The target is a DUF2917 domain-containing protein from Paracidovorax, or possibly one domain of it.

Target sequence: MQALQPSSAFSVECNTTSDATPPRLCLRHREDGDILLDLPGAVMEAQFEAVDGYLVFTTENTPYEEALHVHWIARDGRVLDAVELSAPYTPAIFANAVLAAPRTVRFTFFNDGRLWSVEVARTPRRQWHGPPYPARRRARWWRPGWLLIAVQ

The binder is an antibody Fv, with residues numbered sequentially along each chain.

Starting design: VH: QVQLQESGPGLVKPSETLSLTCTVSGYSISSGNWWGWIRQPPGKGLEWIGSINIRGIANYNPSLKTRVTISVDTSKNQFSLKLSSVTAADTAVYYCARLELEEREGGRPGPYVFGIWGQGTMVTVSS VL: QSALTQPPSASGSPGQSVTISCTGTSSDVRFEYYVSWYQQHPGKAPKLMIYEASNRPSGVPDRFSGSKSGNTASLTVSGLQAEDEADYYCSSVIKKDNFVFGGGTKLTVL

Folding the sequences together gives this model.
């Protein structure tokens, strides 16, 4: 099963909204309770899975300056890649998410009509240029990554 | 053309749950970003209760968070408020509002401000 | 107390100008983009008068103006008319998520 499909593999077990910046979510795998994820965010917006991993979308529930966190996670629970989408003083709603291609999720986020996409590469790739503003990779720029983010 | 109308019981007993519905007409609720509830005790100021987006994600005033649930029903073009364990302090006029600037031309998504309000409905918590 | 402080009252004579202040009580109040002002007549719903500190929505007379400096925002009503007698509320956002109103200012036209 190489293509992404919607997933229910993870459930929210805890939601820490105290002093942490950003807030943290604990996600536990429903079928393998030894897998527990600690991800930034307050809301799990969507999750997808393929044979080689899980794609998870979280937001911080901060309407007036929202952040989207996108994580590619190995089947054993290791975080392999992450991208953040946020801008200062900029509201957003993660919405209209669809599988637009076998390994590509398309969605809207900022209230400006732009259409974003995240593709999961089969193998990590080095990218000459960073993702389009205001998306940012968490990994150092010289490290290969799985997540390819674009805007139309 | 866009209109918001609050509905629900005007009288609620202490310790029970206050339940209100806001019906949106002239506009699809799923076309908006956020929808909010605000209250005003008699002779006092405005208090934001919480807001909800069309994805069903709610954001609440920390002082009320443990007692408040806001929900949206896109099939009925409505959003609602439940406030549990009420006391006399919850007696107020309750407003629903759109958390988005009203735009008639220009098309740009507006800032998150309360541009369109319902008429308000008085809810009394009787002792 | 509220995260936003307003004077409880203000007054002026017809034709004069009155300024109502709104001051954030902590650094968490985000005045950069989130200051708005609402007018409320007795028995009526509030009406948005100013958004983003200084912008007027369509239909609001230009005698209503807003400004900000640091952690203080101001609403100025010039050319006062009898119908300007109302309660005025500022609003802002705490951090990135919590909407907040000031305590309100009753404007009396003498």
């Amino acid at each position: 099963m190489q293509a992404l499909q919607p997933s229910s593999a993870f459930s929210v077990e805890c939601n820490t909204t105290s002093d942490a910046t950003p807030p943290r979510l604990c996600l536990r795998h429903r079928e393998d309770g030894d897998i527990l994820l600690d991800l930034p965010g307050a809301v799990m917006e969507a999750q997808f899975e393929a044979v080689d991993g899980y794609l998870v979308f979280t937001t911080e529930n901060t309407p007036y300056e929202e952040a989207l966190h996108v994580h590619w996670i190995a089947r054993d629970g290791r975080v392999l890649d992450a991208v953040e989408l946020s801008a200062p003083y900029t509201p957003a709603i993660f919405a209209n998410a669809v599988l637009a291609a076998p390994r590509t999720v398309r969605f809207t986020f900022f209230n400006d009509g732009r259409l974003w996409s995240v593709e999961v590469a089969r193998t990590p790739r080095r990218q000459w240029h960073g993702p389009p503003y205001p998306a940012r990779r968490r990994a150092r720029w010289w490290r290969p990554g799985w997540l390819l983010i674009a805007v139309q | 053309q866009v209109q918001l109308q609050e509905s629900g019981p005007g009288l609620v007993k202490p310790s029970e749950t206050l339940s209100l519905t806001c019906t949106v007409s002239g506009y699809s609720i799923s076309s908006g970003n956020w929808w909010g509830w605000i209250r005003q005790p008699p002779g006092k100021g405005l208090e934001w209760i919480g807001s909800i987006n069309i994805r069903g994600i709610a954001n609440y005033n920390p002082s009320l968070k443990t007692r408040v649930t806001i929900s949206v029903d896109t099939s009925k073009n409505q959003f609602s408020l439940k406030l549990s364990s009420v006391t006399a302090a919850d007696t107020a006029v309750y407003y629903c509002a759109r958390l988005e600037l009203e735009e008639r031309e220009g098309g740009r998504p507006g800032p998150y401000v309360f541009g369109i309000w319902g008429q308000g409905t008085m809810v009394t918590v009787s002792s | 107390q509220s995260a936003l402080t307003q004077p409880p009252s203000a007054s002026g004579s017809p034709g004069q100008s009155v300024t109502i202040s709104c001051t954030g009580t902590s650094s968490d109040v985000r005045f950069e983009y989130y200051v708005s002002w609402y007018q409320q007549h007795p028995g009526k719903a509030p009406k948005l008068m100013i958004y983003e500190a200084s912008n007027r929505p369509s239909g609001v007379p230009d005698r209503f103006s807003g400004s900000k400096s640091g952690n203080t925002a101001s609403l100025t009503v010039s050319g006062l008319q009898a119908e300007d007698e109302a309660d005025y509320y500022c609003s802002s956002v705490i951090k990135k998520d919590n909407f907040v109103f000031g305590g309100g200012t009753k404007l009396t036209v003498l």

The site centers on the target loop from N61 to E65, along with strand residues V43 and E45 and another loop bearing Y89 and P91. Every structure here is predicted, and every binding outcome is inferred from those predictions rather than measured. Each mutant is compared with the baseline, the best design so far, beginning with the starting design.

## Mutant 1

What happens when heavy R55P is combined with light Y33H?

The mutant scores far below the baseline. Heavy R55, in CDR-H2, forms a salt bridge with target E45 and hydrogen-bonds to its backbone, while light Y33, in CDR-L1, rests against target Y89. The mutant has no reliable placement on the target. Proline supplies neither arginine's charge nor its hydrogen-bond donors, though either mutation could be responsible.

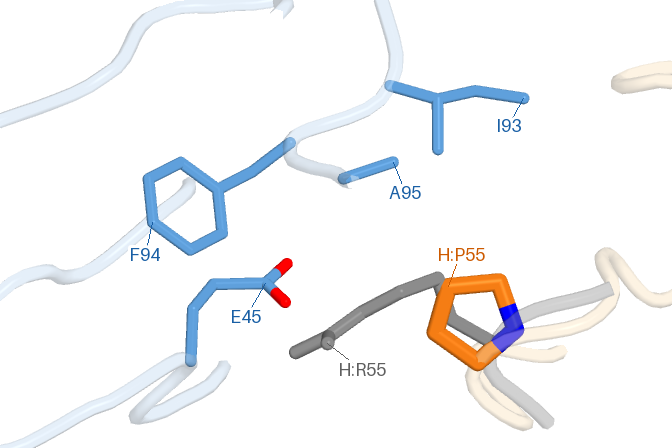
Heavy R55P is overlaid on the baseline pose near target E45 and I93, with the old side chain gray, the new one orange and target residues blue. Only one of the repeated predictions is pictured each time, with dashes for its possible hydrogen bonds; some don't hold up in repeat predictions, and the text doesn't count them.

## Mutant 2

How do heavy W34I and heavy R55F fare together?

They are predicted to impair binding severely. Heavy W34, in CDR-H1, lies against target P63, a typical pairing of an aromatic ring with proline. Isoleucine lacks that broad face, and phenylalanine cannot replace the salt bridge to target E45. Either loss might explain why the model finds no convincing complex.

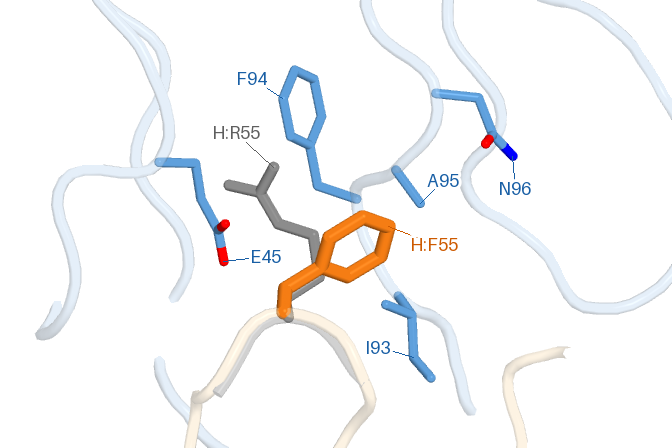
Heavy R55F is overlaid on the baseline pose near target E45, I93 and F94.

## Mutant 3

What follows from heavy R55L with light Y34F?

The calculation strongly disfavors the pair. Light Y34, in CDR-L1, touches target Y64 and Y89 and hydrogen-bonds to the Y64 backbone. Phenylalanine keeps the ring but drops the hydroxyl, while leucine removes the charge facing target E45. The new pose is uncertain, and the effects cannot be separated.

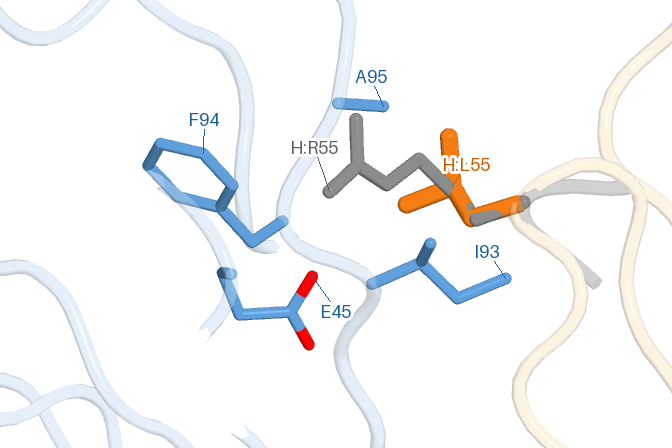
Heavy R55L is placed on the baseline pose beside target E45 and I93.

## Mutant 4

Does light K96N help or hurt?

It is expected to hurt greatly. Light K96, in CDR-L3, lies along target T62 and E65 and shares a backbone-to-backbone hydrogen bond with target Y64. With asparagine, no dependable pose emerges. That backbone bond remains chemically possible, so lysine's reach or positive charge probably matters beside this acidic loop.

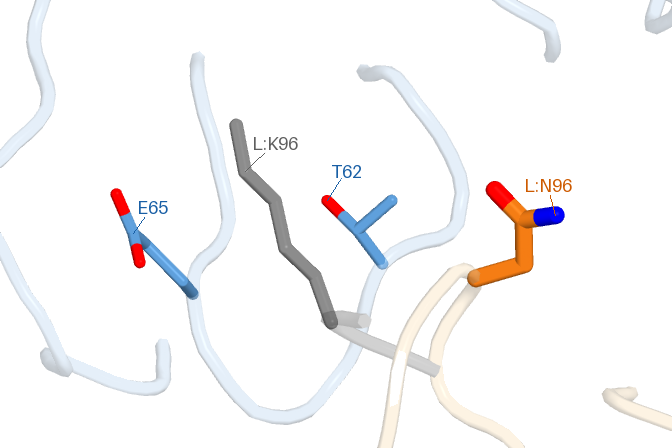
Light K96N is overlaid on the baseline pose beside target T62 and E65.

## Mutant 5

What does light D97Y do next door?

By the model, this mutant is far less likely to bind. Light D97 sits against target T62, whereas the tyrosine version cannot be placed with confidence. A bulky ring may crowd the loop, or the aspartate may help shape CDR-L3; the contacts do not decide.

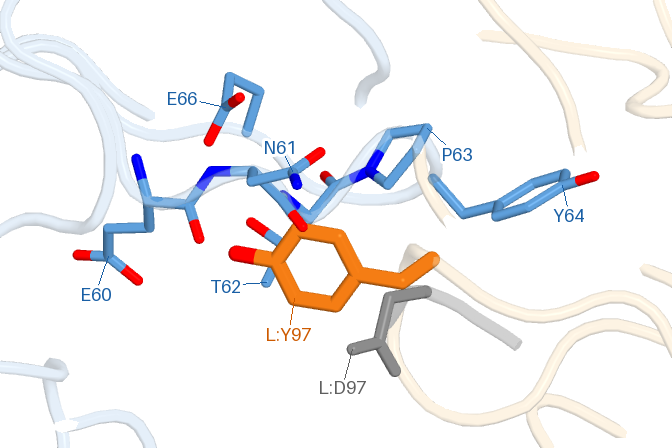
Light D97Y is placed on the baseline pose along target E60 to Y64.

## Mutant 6

How does the design respond to heavy N53L and heavy L99G?

It scores far below the baseline. Heavy N53, in CDR-H2, only grazes target I93, as heavy L99, in CDR-H3, does target Y64. Such faint contacts do not explain the loss of a credible pose, although either residue might support its own loop.

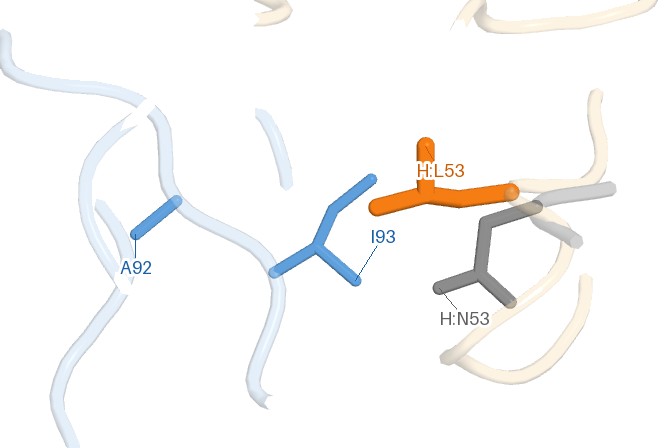
Heavy N53L is overlaid on the baseline pose near target A92 and I93.

## Mutant 7

What comes of heavy P109N with heavy Y112D, both in CDR-H3?

The pair is strongly disfavored by the calculation. Heavy P109 merely brushes target D112, but heavy Y112 nestles against target P63, Y64 and P91. The mutant's contacts are too uncertain to read. A small, charged aspartate seems poorly suited to that patch of rings, though losing the proline may also contribute.

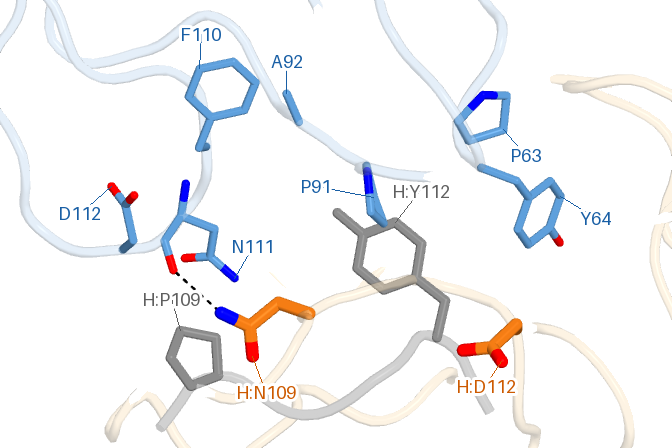
Heavy Y112D and P109N are shown with target P63, Y64, P91 and D112.

## Mutant 8

Where do heavy I57S and light Y34L leave the design?

They are predicted to impair binding sharply. Heavy I57, in CDR-H2, makes a nonpolar contact with target V43 that serine would struggle to match. Leucine at light 34 gives up the ring and hydroxyl facing target Y64 and Y89. No trustworthy pose remains, and neither mutation can be singled out.

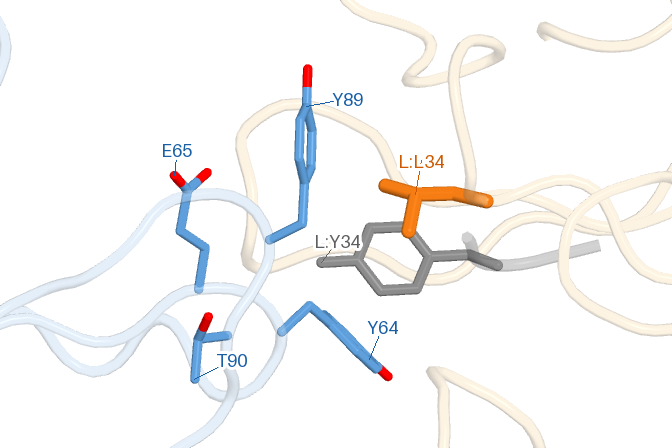
Light Y34L is shown with target Y64, E65 and Y89.

## Mutant 9

How does light K96H compare with the baseline?

It scores far below. Lysine's contacts with target T62, Y64 and E65 give way to an unresolved arrangement. Histidine, like asparagine, is shorter and mostly uncharged, which again suggests a preference for a long, positive side chain.

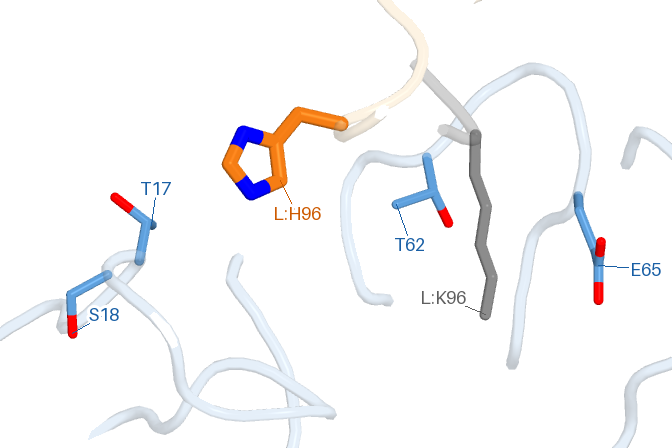
Light K96H is overlaid on the baseline pose near target T17, S18, T62 and E65.

## Mutant 10

What is the effect of light F99E?

It is predicted to improve binding and becomes the baseline. In CDR-L3, phenylalanine's packing against target Y64 is replaced by a hydrogen bond from glutamate, a good acceptor for a tyrosine hydroxyl. Elsewhere, heavy I57 gains a backbone hydrogen bond to target N61, and light K96 a salt bridge with target E60. The new polar partner may seat the whole loop better.

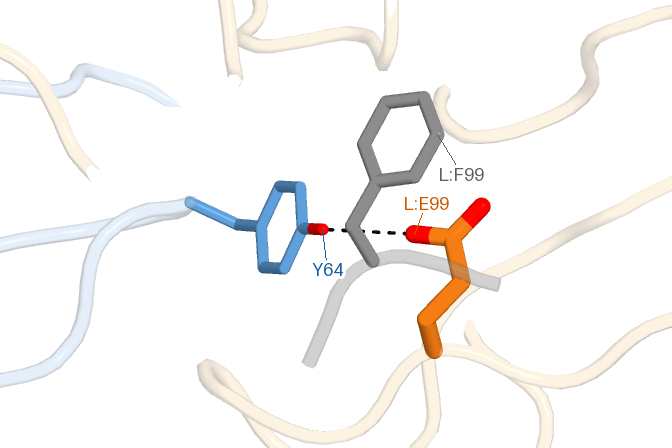
Light F99E is shown beside target Y64.

## Mutant 11

With light E99 in place, what does light Y33E do?

It scores about level with the baseline and is not kept. Glutamate leans on target Y89 as tyrosine does, suggesting that this position does not need an aromatic ring.

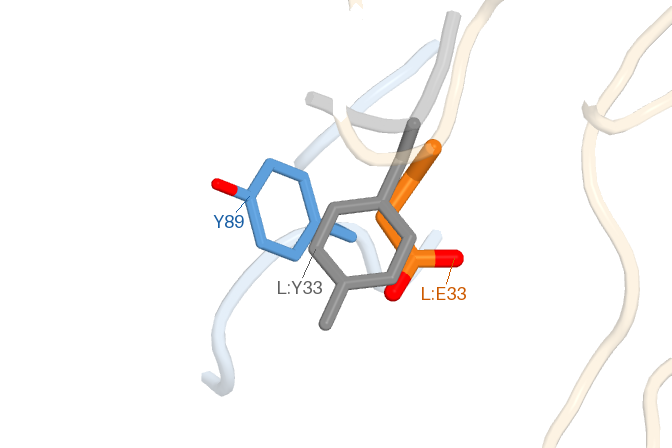
Light Y33E is shown beside target Y89.

## Mutant 12

What happens with heavy R55L alone?

The model makes this mutant far less likely to bind. Arginine lies against target E45 and forms a salt bridge with it; with leucine, the antibody has no well-defined placement. This isolates the position, and the lost charge pairing is an explanation that also fits the proline and phenylalanine mutants.

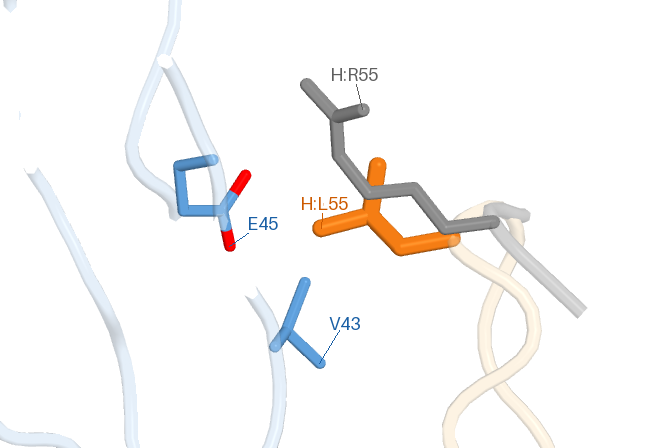
Heavy R55L is overlaid on the baseline pose near target V43 and E45.

## Mutant 13

How does heavy Y112R fare?

It is expected to hurt badly. Tyrosine's fit against target P63, Y64 and P91 has no reliable counterpart in the mutant. Arginine is large, so bulk alone seems insufficient. Together with the earlier aspartate, it suggests that this patch prefers an uncharged ring.

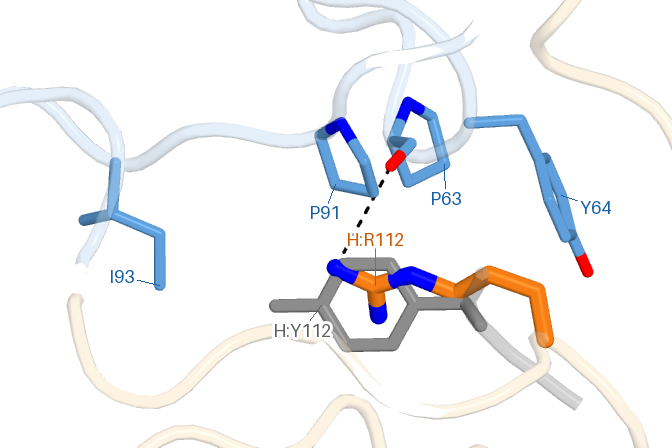
Heavy Y112R is shown with target P63, Y64, P91 and I93.

## Mutant 14

What results from heavy N53L plus light Y33R?

The combination scores far below the baseline. Heavy N53 hydrogen-bonds to target N61 in this baseline, and light Y33 touches target Y89. The mutant binds in a different modelled orientation, with heavy L53 against target Y89 and light R33 against target P23. Leucine's side chain cannot hydrogen-bond, and both mutants carrying N53L fare poorly, but neither isolates it.

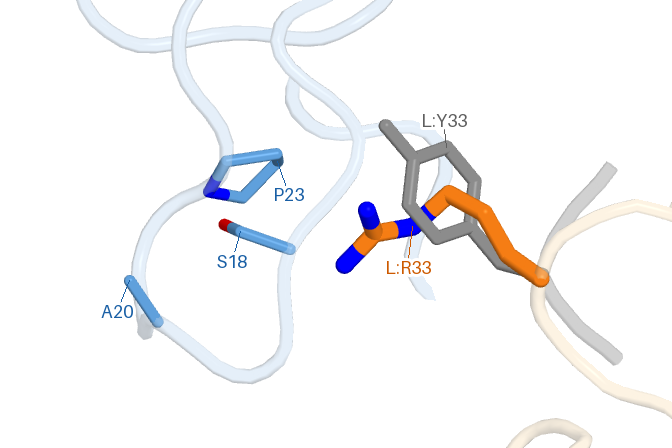
Light Y33R is shown near target S18, A20 and P23, with the old binder overlaid on the new pose.

## Mutant 15

What do heavy N59H and light V93P do together?

The calculation favors them, and both enter the baseline. In CDR-H2, heavy H59 keeps asparagine's hydrogen bond to the backbone of target N61 but loses the one to its side chain. In CDR-L3, light P93 contacts target Y64 as valine does.

Elsewhere, heavy W34 now meets target T62, heavy R55 reaches target V43, and framework residue heavy K65 forms a salt bridge with target D19. Heavy I57 loses its backbone hydrogen bond to target N61, light E32 its packing against target Y89, and light Y34 its hydrogen bond to the target Y64 backbone. The benefit may come from this resettling, perhaps with proline stiffening its loop, but neither mutation earns separate credit.

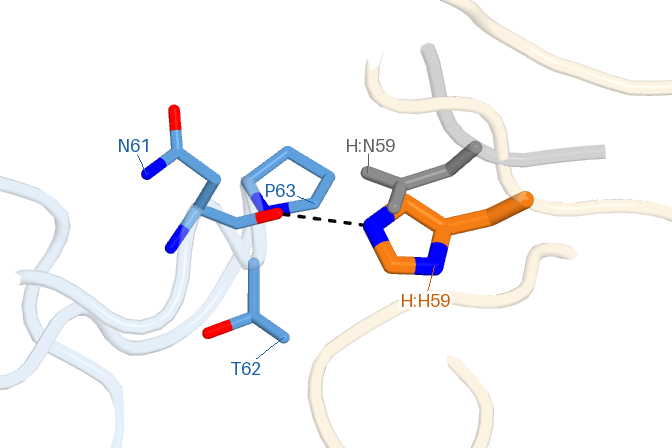
Heavy N59H is shown with target N61, T62 and P63.

## Mutant 16

How does this baseline respond to light K96A?

The mutation is predicted to impair binding, so lysine stays. Alanine preserves the contacts with target T62 and E65 and the backbone hydrogen bond with target Y64, but loses the salt bridges to target E60 and E65. This points to charge, which asparagine and histidine also largely lack. Their steeper falls come from a different baseline and are not directly comparable.

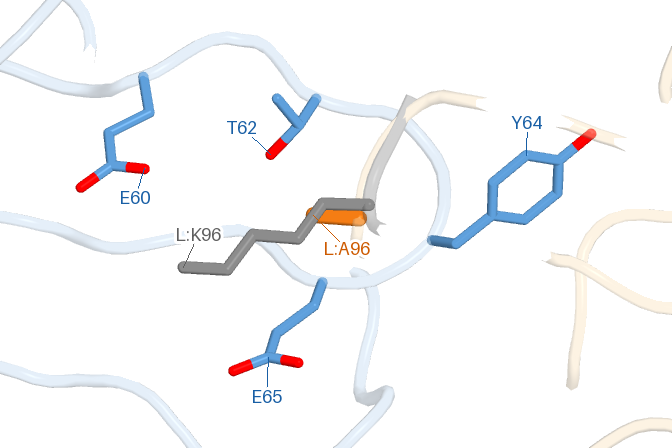
Light K96A is shown with target E60, T62, Y64 and E65.

## Mutant 17

What happens when heavy P111N joins light Y33F?

The mutant scores above the baseline and replaces it. Heavy P111, in CDR-H3, scarcely reaches target P91, whereas asparagine hydrogen-bonds to the backbones of target Y64 and Y89 and fits against those residues and P91. Light F33 lacks tyrosine's steady contact with target Y89. Heavy P109 also shifts from target F110 to target N111, and light Y34 loses a hydrogen bond to the target Y89 backbone. Asparagine's bridge between the target loops is a plausible source of the gain, though it is not tested alone.

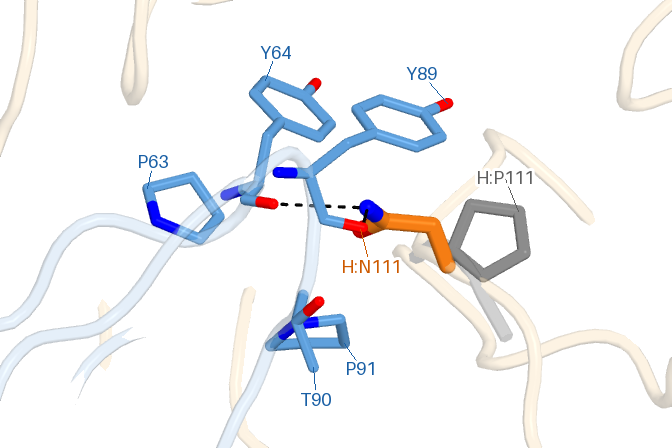
Heavy P111N is shown with target Y64, Y89 and P91.

## What the target favors

Mutant 17 is the best design overall. Carrying heavy N59H and P111N with light Y33F, V93P and F99E, it scores far above the start and has a confidently predicted interface.

Final design: VH: QVQLQESGPGLVKPSETLSLTCTVSGYSISSGNWWGWIRQPPGKGLEWIGSINIRGIAHYNPSLKTRVTISVDTSKNQFSLKLSSVTAADTAVYYCARLELEEREGGRPGNYVFGIWGQGTMVTVSS VL: QSALTQPPSASGSPGQSVTISCTGTSSDVRFEFYVSWYQQHPGKAPKLMIYEASNRPSGVPDRFSGSKSGNTASLTVSGLQAEDEADYYCSSPIKKDNEVFGGGTKLTVL

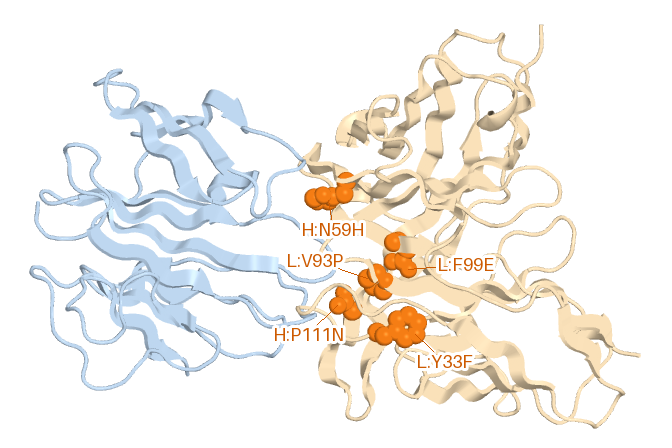
The final complex shows the target in pale blue and the binder in pale orange, with side chains that differ from the start as orange spheres.

The predictions favor long, positive side chains opposite the target's glutamates: heavy R55 for E45, and light K96 for E60 and E65. They also favor an aromatic ring at heavy 112 against target P63, Y64 and P91, a hydrogen-bond acceptor at light 99 for target Y64, and aspartate over bulky tyrosine at light 97.

With support only from paired mutations, they favor heavy N111 bridging the target Y64 and Y89 backbones, polar heavy N53 and H59 beside target N61, and packing from heavy W34, heavy I57, light Y34 and light P93. Light 33 appears more forgiving. The changes to avoid, by the model, are neutralizing heavy R55 or light K96, putting a charge in place of heavy Y112, and swapping light D97 for a large ring.